User: The target is an acyl-CoA thioesterase from Bdellovibrionales.

Target sequence: MSRVFETQITIKFRDADPAQIMYFGNLFSFAHDCFEEFIVAAGYAWKEWFRKGDYMIPIRHAESDFLSPFRPGETYDVSVTVAQIRDTSFQMKYVFSKEGRRHGVVTMVHAVLDSATMQKTPVPRELRDRLTPYVEASA

Starting minibinder: NPLFEADYFEIEILAYSSGKVEVRLTAESGVRADKTTNSLQDALDWLNPYIKGKEFKISIDFLDD

Here is the predicted structure of the unmutated complex.
């Protein structure tokens, strides 16, 4: 059984051009905002991790399908799942939709690095345990 | 420019730690344009006239150089 984290985003007018279409680069920022909400909801102690400074989770790869335009003033539903967890990385998936239509699908790959050495290191067990319930079922 | 007439694009971006960015824009027809910029923002600005309001897939790799 796979869990899905549900949230919403609202596109502000400053996020769009004069033709009232969201500037597409902003979608990655919104996905990252959803990531931060997800981690808190999954019970991971971000304060503890960042306070200690033991690990970094930089984005190594980002990918997005833009299927329909995003418009300012509109609110979109976001489904957050974990596409996979690897030894030293994990991949998040974000599906943006409104009224039954997908507007975008974003995936982001986070590498896990030891802060002192800047080398890849295994996904910490605590983080892995918080991500695992949200791993998508295999097709 | 046939790129303005395309309905779908695939976009590949390599963003380097130096600030260099390489962009490849490919239309469904196979027609391509490449661009090298000094920032991701410049790359996105270059792409926008082609892809605004259309469907596309974009990938970004973040690399060290």
């Amino acid at each position: 059984m796979s869990r899905v984290f549900e949230t919403q985003i609202t596109i502000k007018f400053r996020d769009a051009d004069p033709a009232q279409i969201m500037y597409f680069g902003n979608l990655f920022s919104f996905a990252h905002d959803c990531f931060e909400e997800f981690i808190v909801a999954a019970g991971y102690a971000w304060k503890e991790w960042f306070r200690k400074g033991d690990y970094m989770i930089p984005i190594r790869h980002a990918e997005s399908d833009f299927l329909s335009p995003f418009r300012p003033g509109e609110t979109y539903d976001v489904s957050v799942t974990v596409a996979q967890i690897r030894d030293t990385s994990f991949q998040m998936k974000y599906v943006f939709s409104k009224e039954g239509r997908r507007h975008g699908v974003v995936t982001m790959v986070h590498a896990v690095l030891d802060s002192a050495t800047m080398q890849k290191t295994p996904v910490p067990r605590e983080l892995r345990d918080r991500l695992t319930p949200y791993v998508e079922a295999s097709a | 420019n046939p790129l303005f007439e395309a309905d779908y694009f695939e976009i590949e971006i390599l963003a380097y730690s130096s600030g260099k960015v390489e962009v490849r824009l490919t239309a469904e027809s196979g027609v391509r344009a490449d661009k090298t910029t000094n920032s991701l923002q410049d790359a996105l600005d270059w792409l926008n006239p082609y892809i605004k309001g259309k469907e596309f897939k974009i990938s970004i790799d973040f690399l060290d150089d």

All structures and binding effects here are computed predictions, not experimental measurements.

The first trial changes binder Lys54 to Phe, at a loop position that only grazes target Phe66. What happens?

Advisor: Predicted binding is weaker, so the parent sequence stays. The new ring also just brushes target Phe66, and binder Gln41 loses its hydrogen bond to target Tyr23. The added hydrophobic surface probably finds nowhere to bury itself.

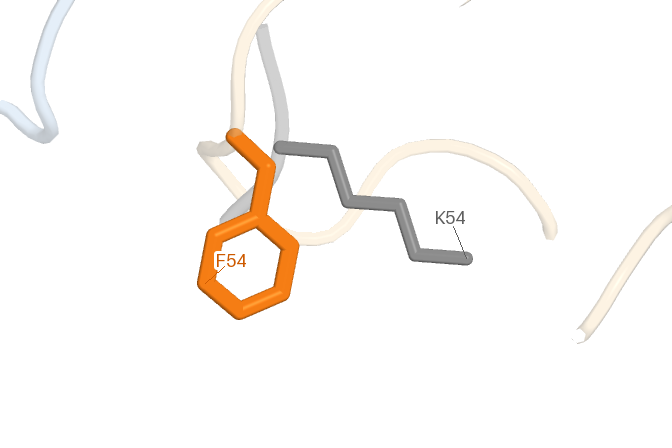
Lys54 to Phe, with the old side chain gray and the new one orange; target residues, blue in other close-ups, are too distant to appear. Here and below, any dashes link polar atoms that lie close in one sampled model; the text counts only contacts that most of the models share.

User: What about Lys57 to Ser, Ile60 to Leu, Asp61 to Val and Phe62 to Ile in binder strand 4? The originals respectively pair with target Glu63, touch Phe28, hydrogen-bond to His61, and lie against Ile59 and Arg60.

Advisor: Computed binding drops sharply, and the set is discarded. No reliable bound arrangement emerges. This strand pairs with the target's backbone, so its side chains may help hold that pairing in place.

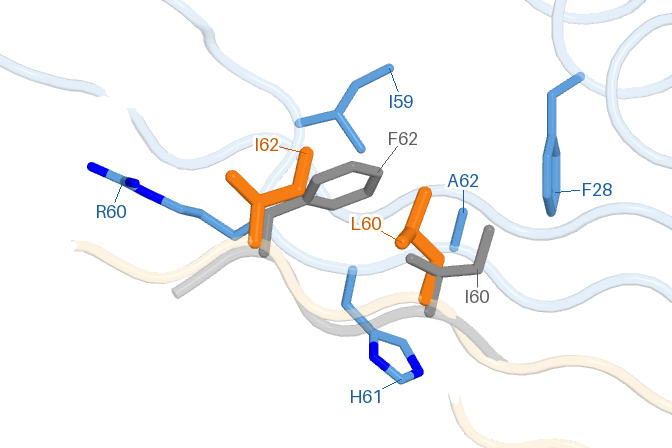
Ile60 to Leu and Phe62 to Ile, with target Phe28 and Ile59 through Ala62.

User: Next come binder Leu44 to Asn, Gly53 to Trp, Ile58 to His and Asp61 to Tyr. Leu44 touches target Tyr23 and Phe24, Gly53 skims target Ile21 and Pro69, Ile58 meets target Phe28, Ser64 and Phe66, and Asp61 bonds to target His61.

Advisor: The calculation strongly disfavors them. His58 hydrogen-bonds to target Ser64 and touches Phe24 and Phe28, but not Phe66, while binder Ile51 loses target Phe24. Polar groups at binder positions 44 and 58 plausibly suit this aromatic patch poorly, though neither is isolated.

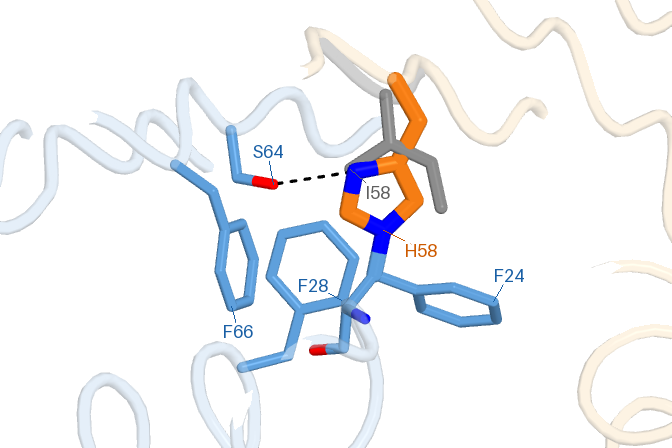
Ile58 to His, with target Phe24, Phe28, Ser64 and Phe66.

User: And Glu55 to Ile, where the binder loop rests on target Leu67?

Advisor: It is predicted to be harmless but brings no gain, so it is not kept. Isoleucine still touches target Leu67, suggesting that either side chain supplies enough nonpolar surface.

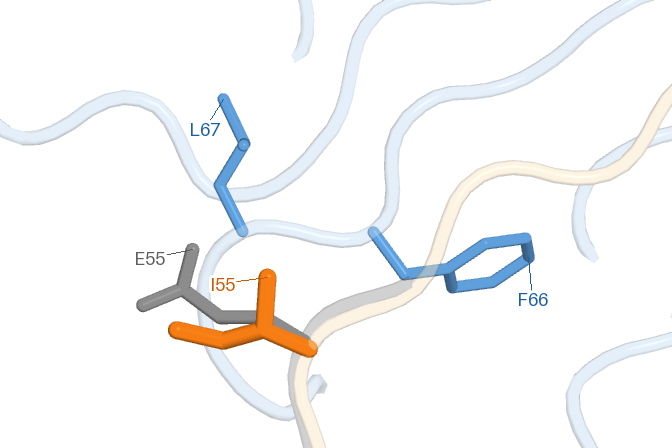
Glu55 to Ile, beside target Phe66 and Leu67.

User: How does Leu44 to Phe fare, where the binder helix meets target Tyr23 and Phe24?

Advisor: Computed binding goes up, and this becomes the parent sequence. Phe44 keeps both contacts and reaches target Gly25. The broader ring probably covers space left open by glycine's lack of a side chain.

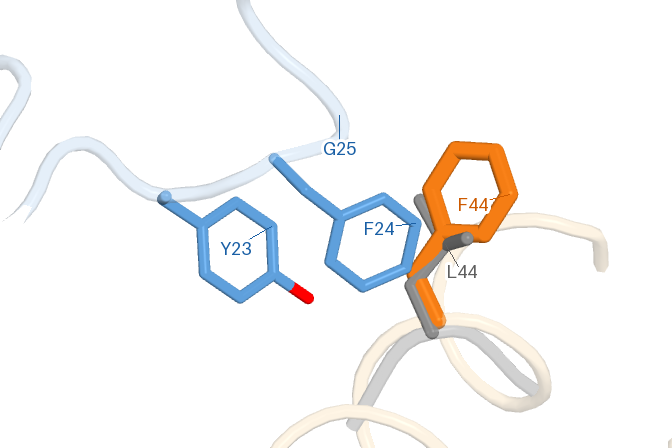
Leu44 to Phe, with target Tyr23, Phe24 and Gly25.

User: Consider binder Phe44 to Leu, Leu47 to Thr, Ile60 to Gln and Phe62 to Leu. The first two share target Phe24, Ile60 touches target Phe28, and Phe62 covers target Ile59 and Arg60.

Advisor: This design is predicted to bind far worse. Leu44 retains only target Phe24, Thr47 and Leu62 scarcely reach their partners, and Gln60 loses target Phe28. The combined loss of nonpolar packing is the likely cause.

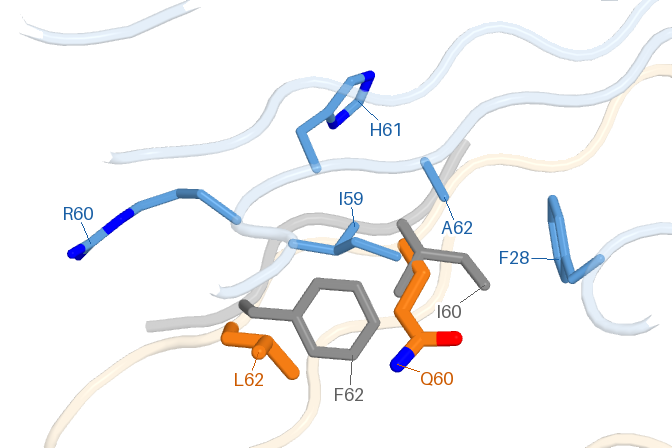
Ile60 to Gln and Phe62 to Leu, with target Phe28 and Ile59 through Ala62.

User: What of binder Asn48 to Lys and Asp61 to Glu? Asn48 leans on target Tyr23, and Asp61 hydrogen-bonds to target His61.

Advisor: The pair is predicted to be harmful. Glu61 preserves the hydrogen bond, but Lys48 finds no lasting partner. The lost helix contact may be responsible, although the two effects cannot be separated.

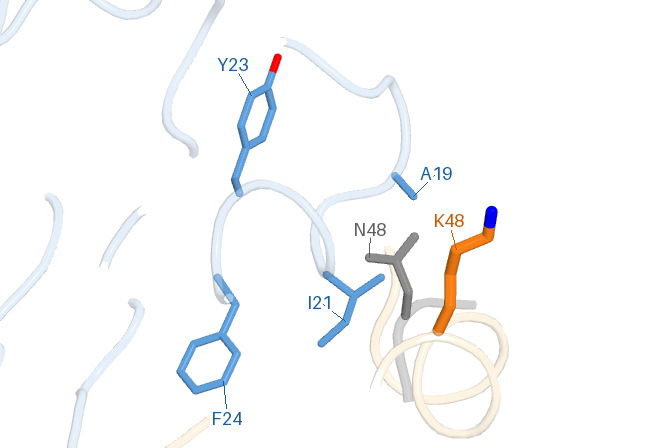
Asn48 to Lys, with target Ala19, Ile21, Tyr23 and Phe24.

User: Binder Phe44 spans target Tyr23, Phe24 and Gly25. What does Phe44 to Tyr do?

Advisor: Predicted binding is about the same, and Phe44 stays. Tyrosine holds target Phe24 and Gly25 while losing Tyr23, so the shared aromatic ring seems to be what counts.

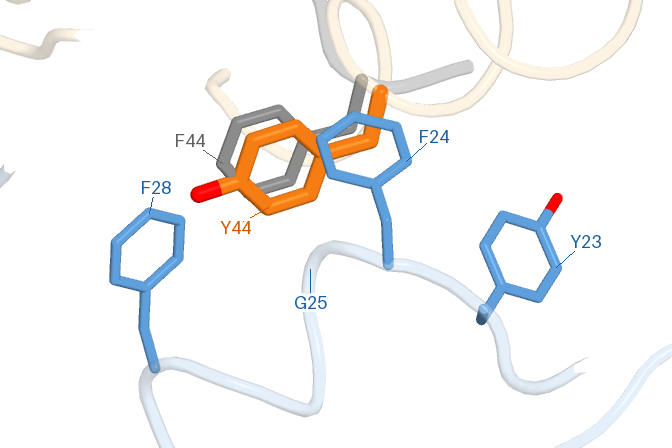
Phe44 to Tyr, with target Tyr23, Phe24, Gly25 and Phe28.

User: And binder Ile60 to Glu, at the strand position against target Phe28?

Advisor: Computed binding falls steeply. The backbone hydrogen bonds to target His61 and Ala62 survive, but the Phe28 contact disappears. Strand pairing apparently cannot make up for placing a charge beside this hydrophobic surface.

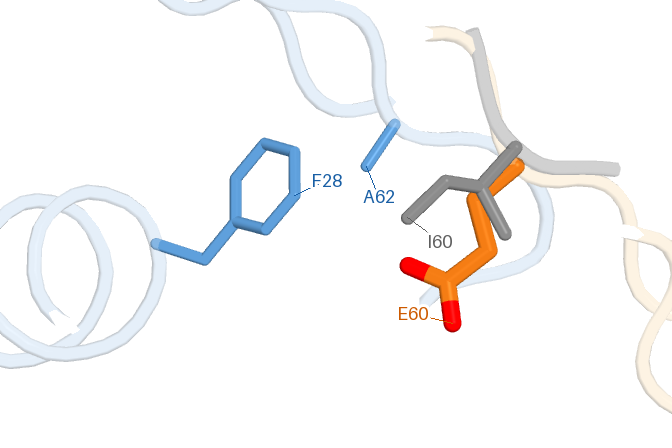
Ile60 to Glu, with target Phe28 and Ala62.

User: How about binder Phe56 to Val with Phe62 to His? Phe56 sits against target Phe24 and Phe66, and Phe62 against target Ile59 and Arg60.

Advisor: They are disfavored by the calculation. Val56 keeps its partners, but His62 loses target Ile59, and binder Leu47 slips off target Phe24. Smaller or more polar side chains probably fill these sites less well.

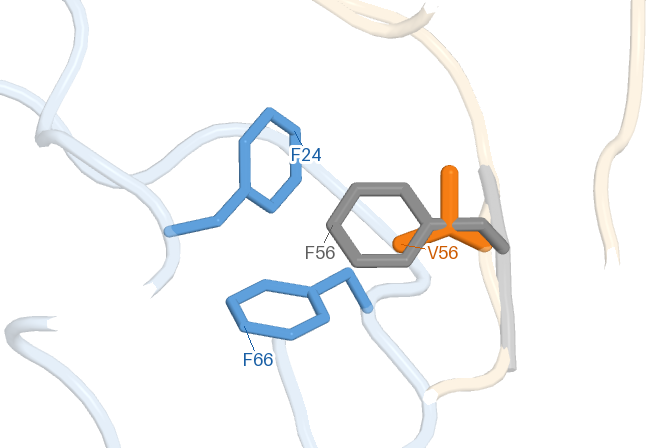
Phe56 to Val, with target Phe24 and Phe66.

User: Another trial combines binder Phe44 to Gly, Glu55 to Thr, Lys57 to Met and Ile60 to Leu. Their respective target partners are Tyr23 through Gly25, Leu67, Glu63 and Asp65, and Phe28.

Advisor: Predicted binding is much weaker. Thr55 adds target Phe66, but Gly44 hardly reaches the target, Met57 cannot form the salt bridge, and Leu60 misses target Phe28. That hints that shape matters at position 60, though no single substitution can be blamed.

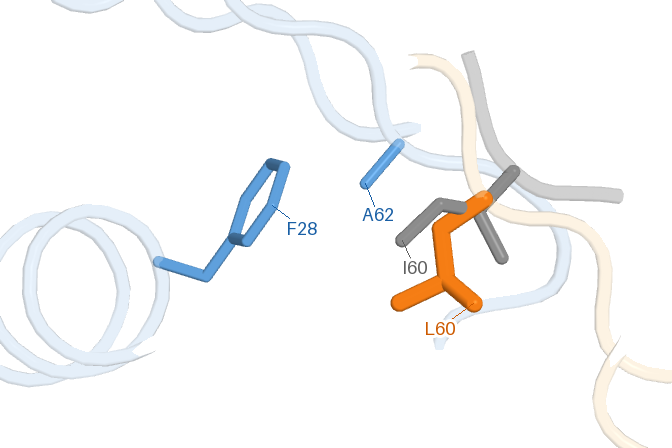
Ile60 to Leu, with target Phe28 and Ala62.

User: What follows from binder Lys52 to Glu and Phe62 to Arg? Lys52 touches target Ile21 and forms a salt bridge with Asp17, while Phe62 covers target Ile59 and Arg60.

Advisor: The pair is predicted to be very harmful. Glu52 puts a negative charge near target Asp17, and Arg62 loses target Ile59 while lying against the positive Arg60. Repulsion could contribute at both sites.

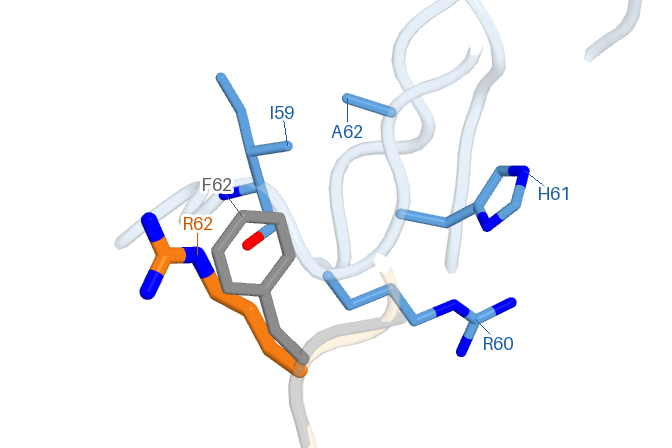
Phe62 to Arg, with target Ile59, Arg60, His61 and Ala62.

User: And binder Ser17 to Gln with Lys52 to Ser? Both are in loops, with Ser17 making no regular target contact and Lys52 pairing with target Asp17.

Advisor: This design is predicted to bind better and becomes the parent sequence. Ser52 hydrogen-bonds to target Asp17, binder Phe44 gains target Phe28, and binder Gln17 stays unengaged. A short hydrogen-bond donor may fit here more easily than lysine, but the credit belongs to the pair.

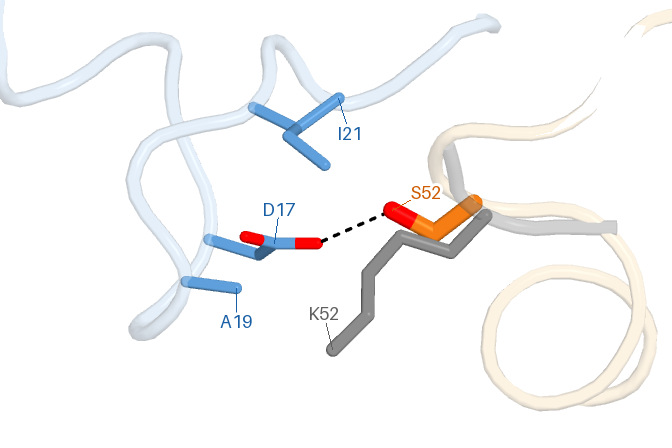
Lys52 to Ser, with target Asp17, Ala19 and Ile21.

User: What about binder Val23 to Ala and Ser59 to Lys? Val23, in strand 2, lies outside the interface, and Ser59 only brushes target His61, Ala62 and Glu63.

Advisor: Computed binding is essentially unchanged, so the parent sequence stays. Lys59 now rests against target His61 and Glu63, but these contacts bring no evident benefit.

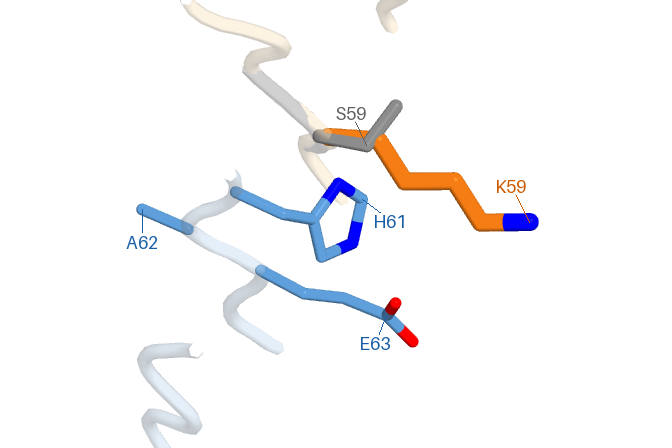
Ser59 to Lys, with target His61, Ala62 and Glu63.

User: Suppose binder Val23 to Ala and Ser59 to Lys come with Arg32 to Glu and Ile51 to Val. Arg32, in strand 3, has no stable target partner, and Ile51, in the helix, touches target Phe24.

Advisor: Predicted binding is stronger, and all four enter the parent sequence. Val51 keeps target Phe24, Lys59 meets target Glu63, binder Asn48 settles on target Tyr23, and binder Lys57 adds a salt bridge to target Asp65. The previous trial suggests that Glu32, Val51 or both make the difference, though their own contacts do not explain how.

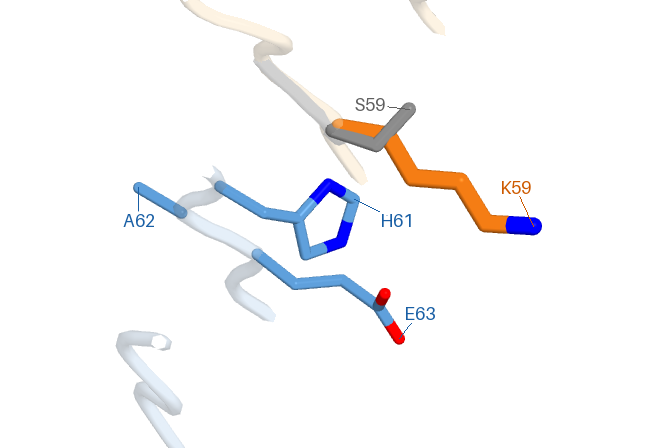
Ser59 to Lys, beside target His61, Ala62 and Glu63.

User: How do binder Ile58 to Glu and Asp61 to Met fare? Ile58 nestles among target Phe24, Phe28, Ser64 and Phe66, and Asp61 hydrogen-bonds to target His61.

Advisor: Computed binding goes down sharply, and neither is kept. Glu58 hydrogen-bonds to target Ser64 but loses Phe66, while Met61 touches target His61 without the hydrogen bond. As with histidine at position 58, a new polar bond probably cannot repay burying a polar group among aromatic rings.

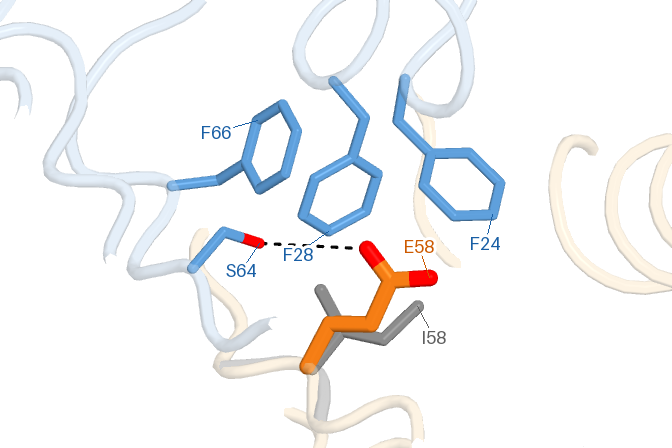
Ile58 to Glu, with target Phe24, Phe28, Ser64 and Phe66.

User: Which design is best overall?

Advisor: It carries Ser17 to Gln, Val23 to Ala, Arg32 to Glu, Leu44 to Phe, Ile51 to Val, Lys52 to Ser and Ser59 to Lys. It is predicted to bind far better than the start, with a confidently modelled interface.

Final sequence: NPLFEADYFEIEILAYQSGKVEARLTAESGVEADKTTNSLQDAFDWLNPYVSGKEFKIKIDFLDD

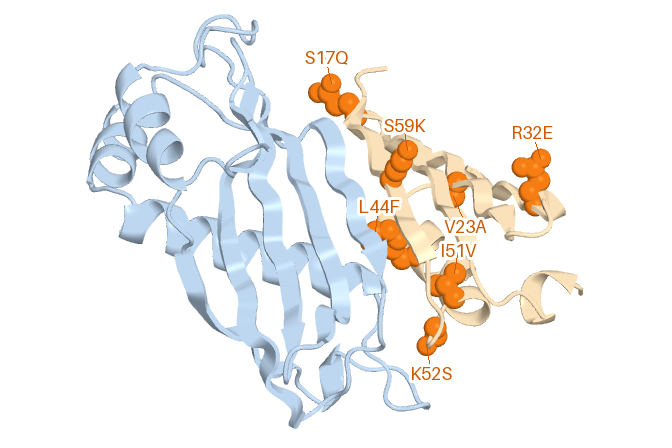
The final complex, with the target pale blue, the binder pale orange and side chains that differ from the start as orange spheres.

User: What does this target want from a binder?

Advisor: The predictions favor a binder strand that pairs with the backbone of target Arg60, Ala62, Ser64 and Phe66. Its hydrophobic Phe56, Ile58 and Ile60 together cover target Phe24, Phe28 and Phe66, and its Phe62 covers target Ile59. The binder helix completes the packing with an aromatic ring at 44 and nonpolar side chains at 47 and 51.

Around that core, the favored design has binder Asn48 and Ser52 hydrogen-bonding to target Asp17, Lys57 pairing with target Glu63 and Asp65, and Asp61 bonding to target His61. Binder position 55 tolerates either Glu or Ile.

The calculations argue most directly against Glu at binder position 60 and Phe at 54. Combined substitutions also suggest avoiding polar residues at 58, shrinking 44, replacing Phe62, or placing like charges beside target Asp17 and Arg60.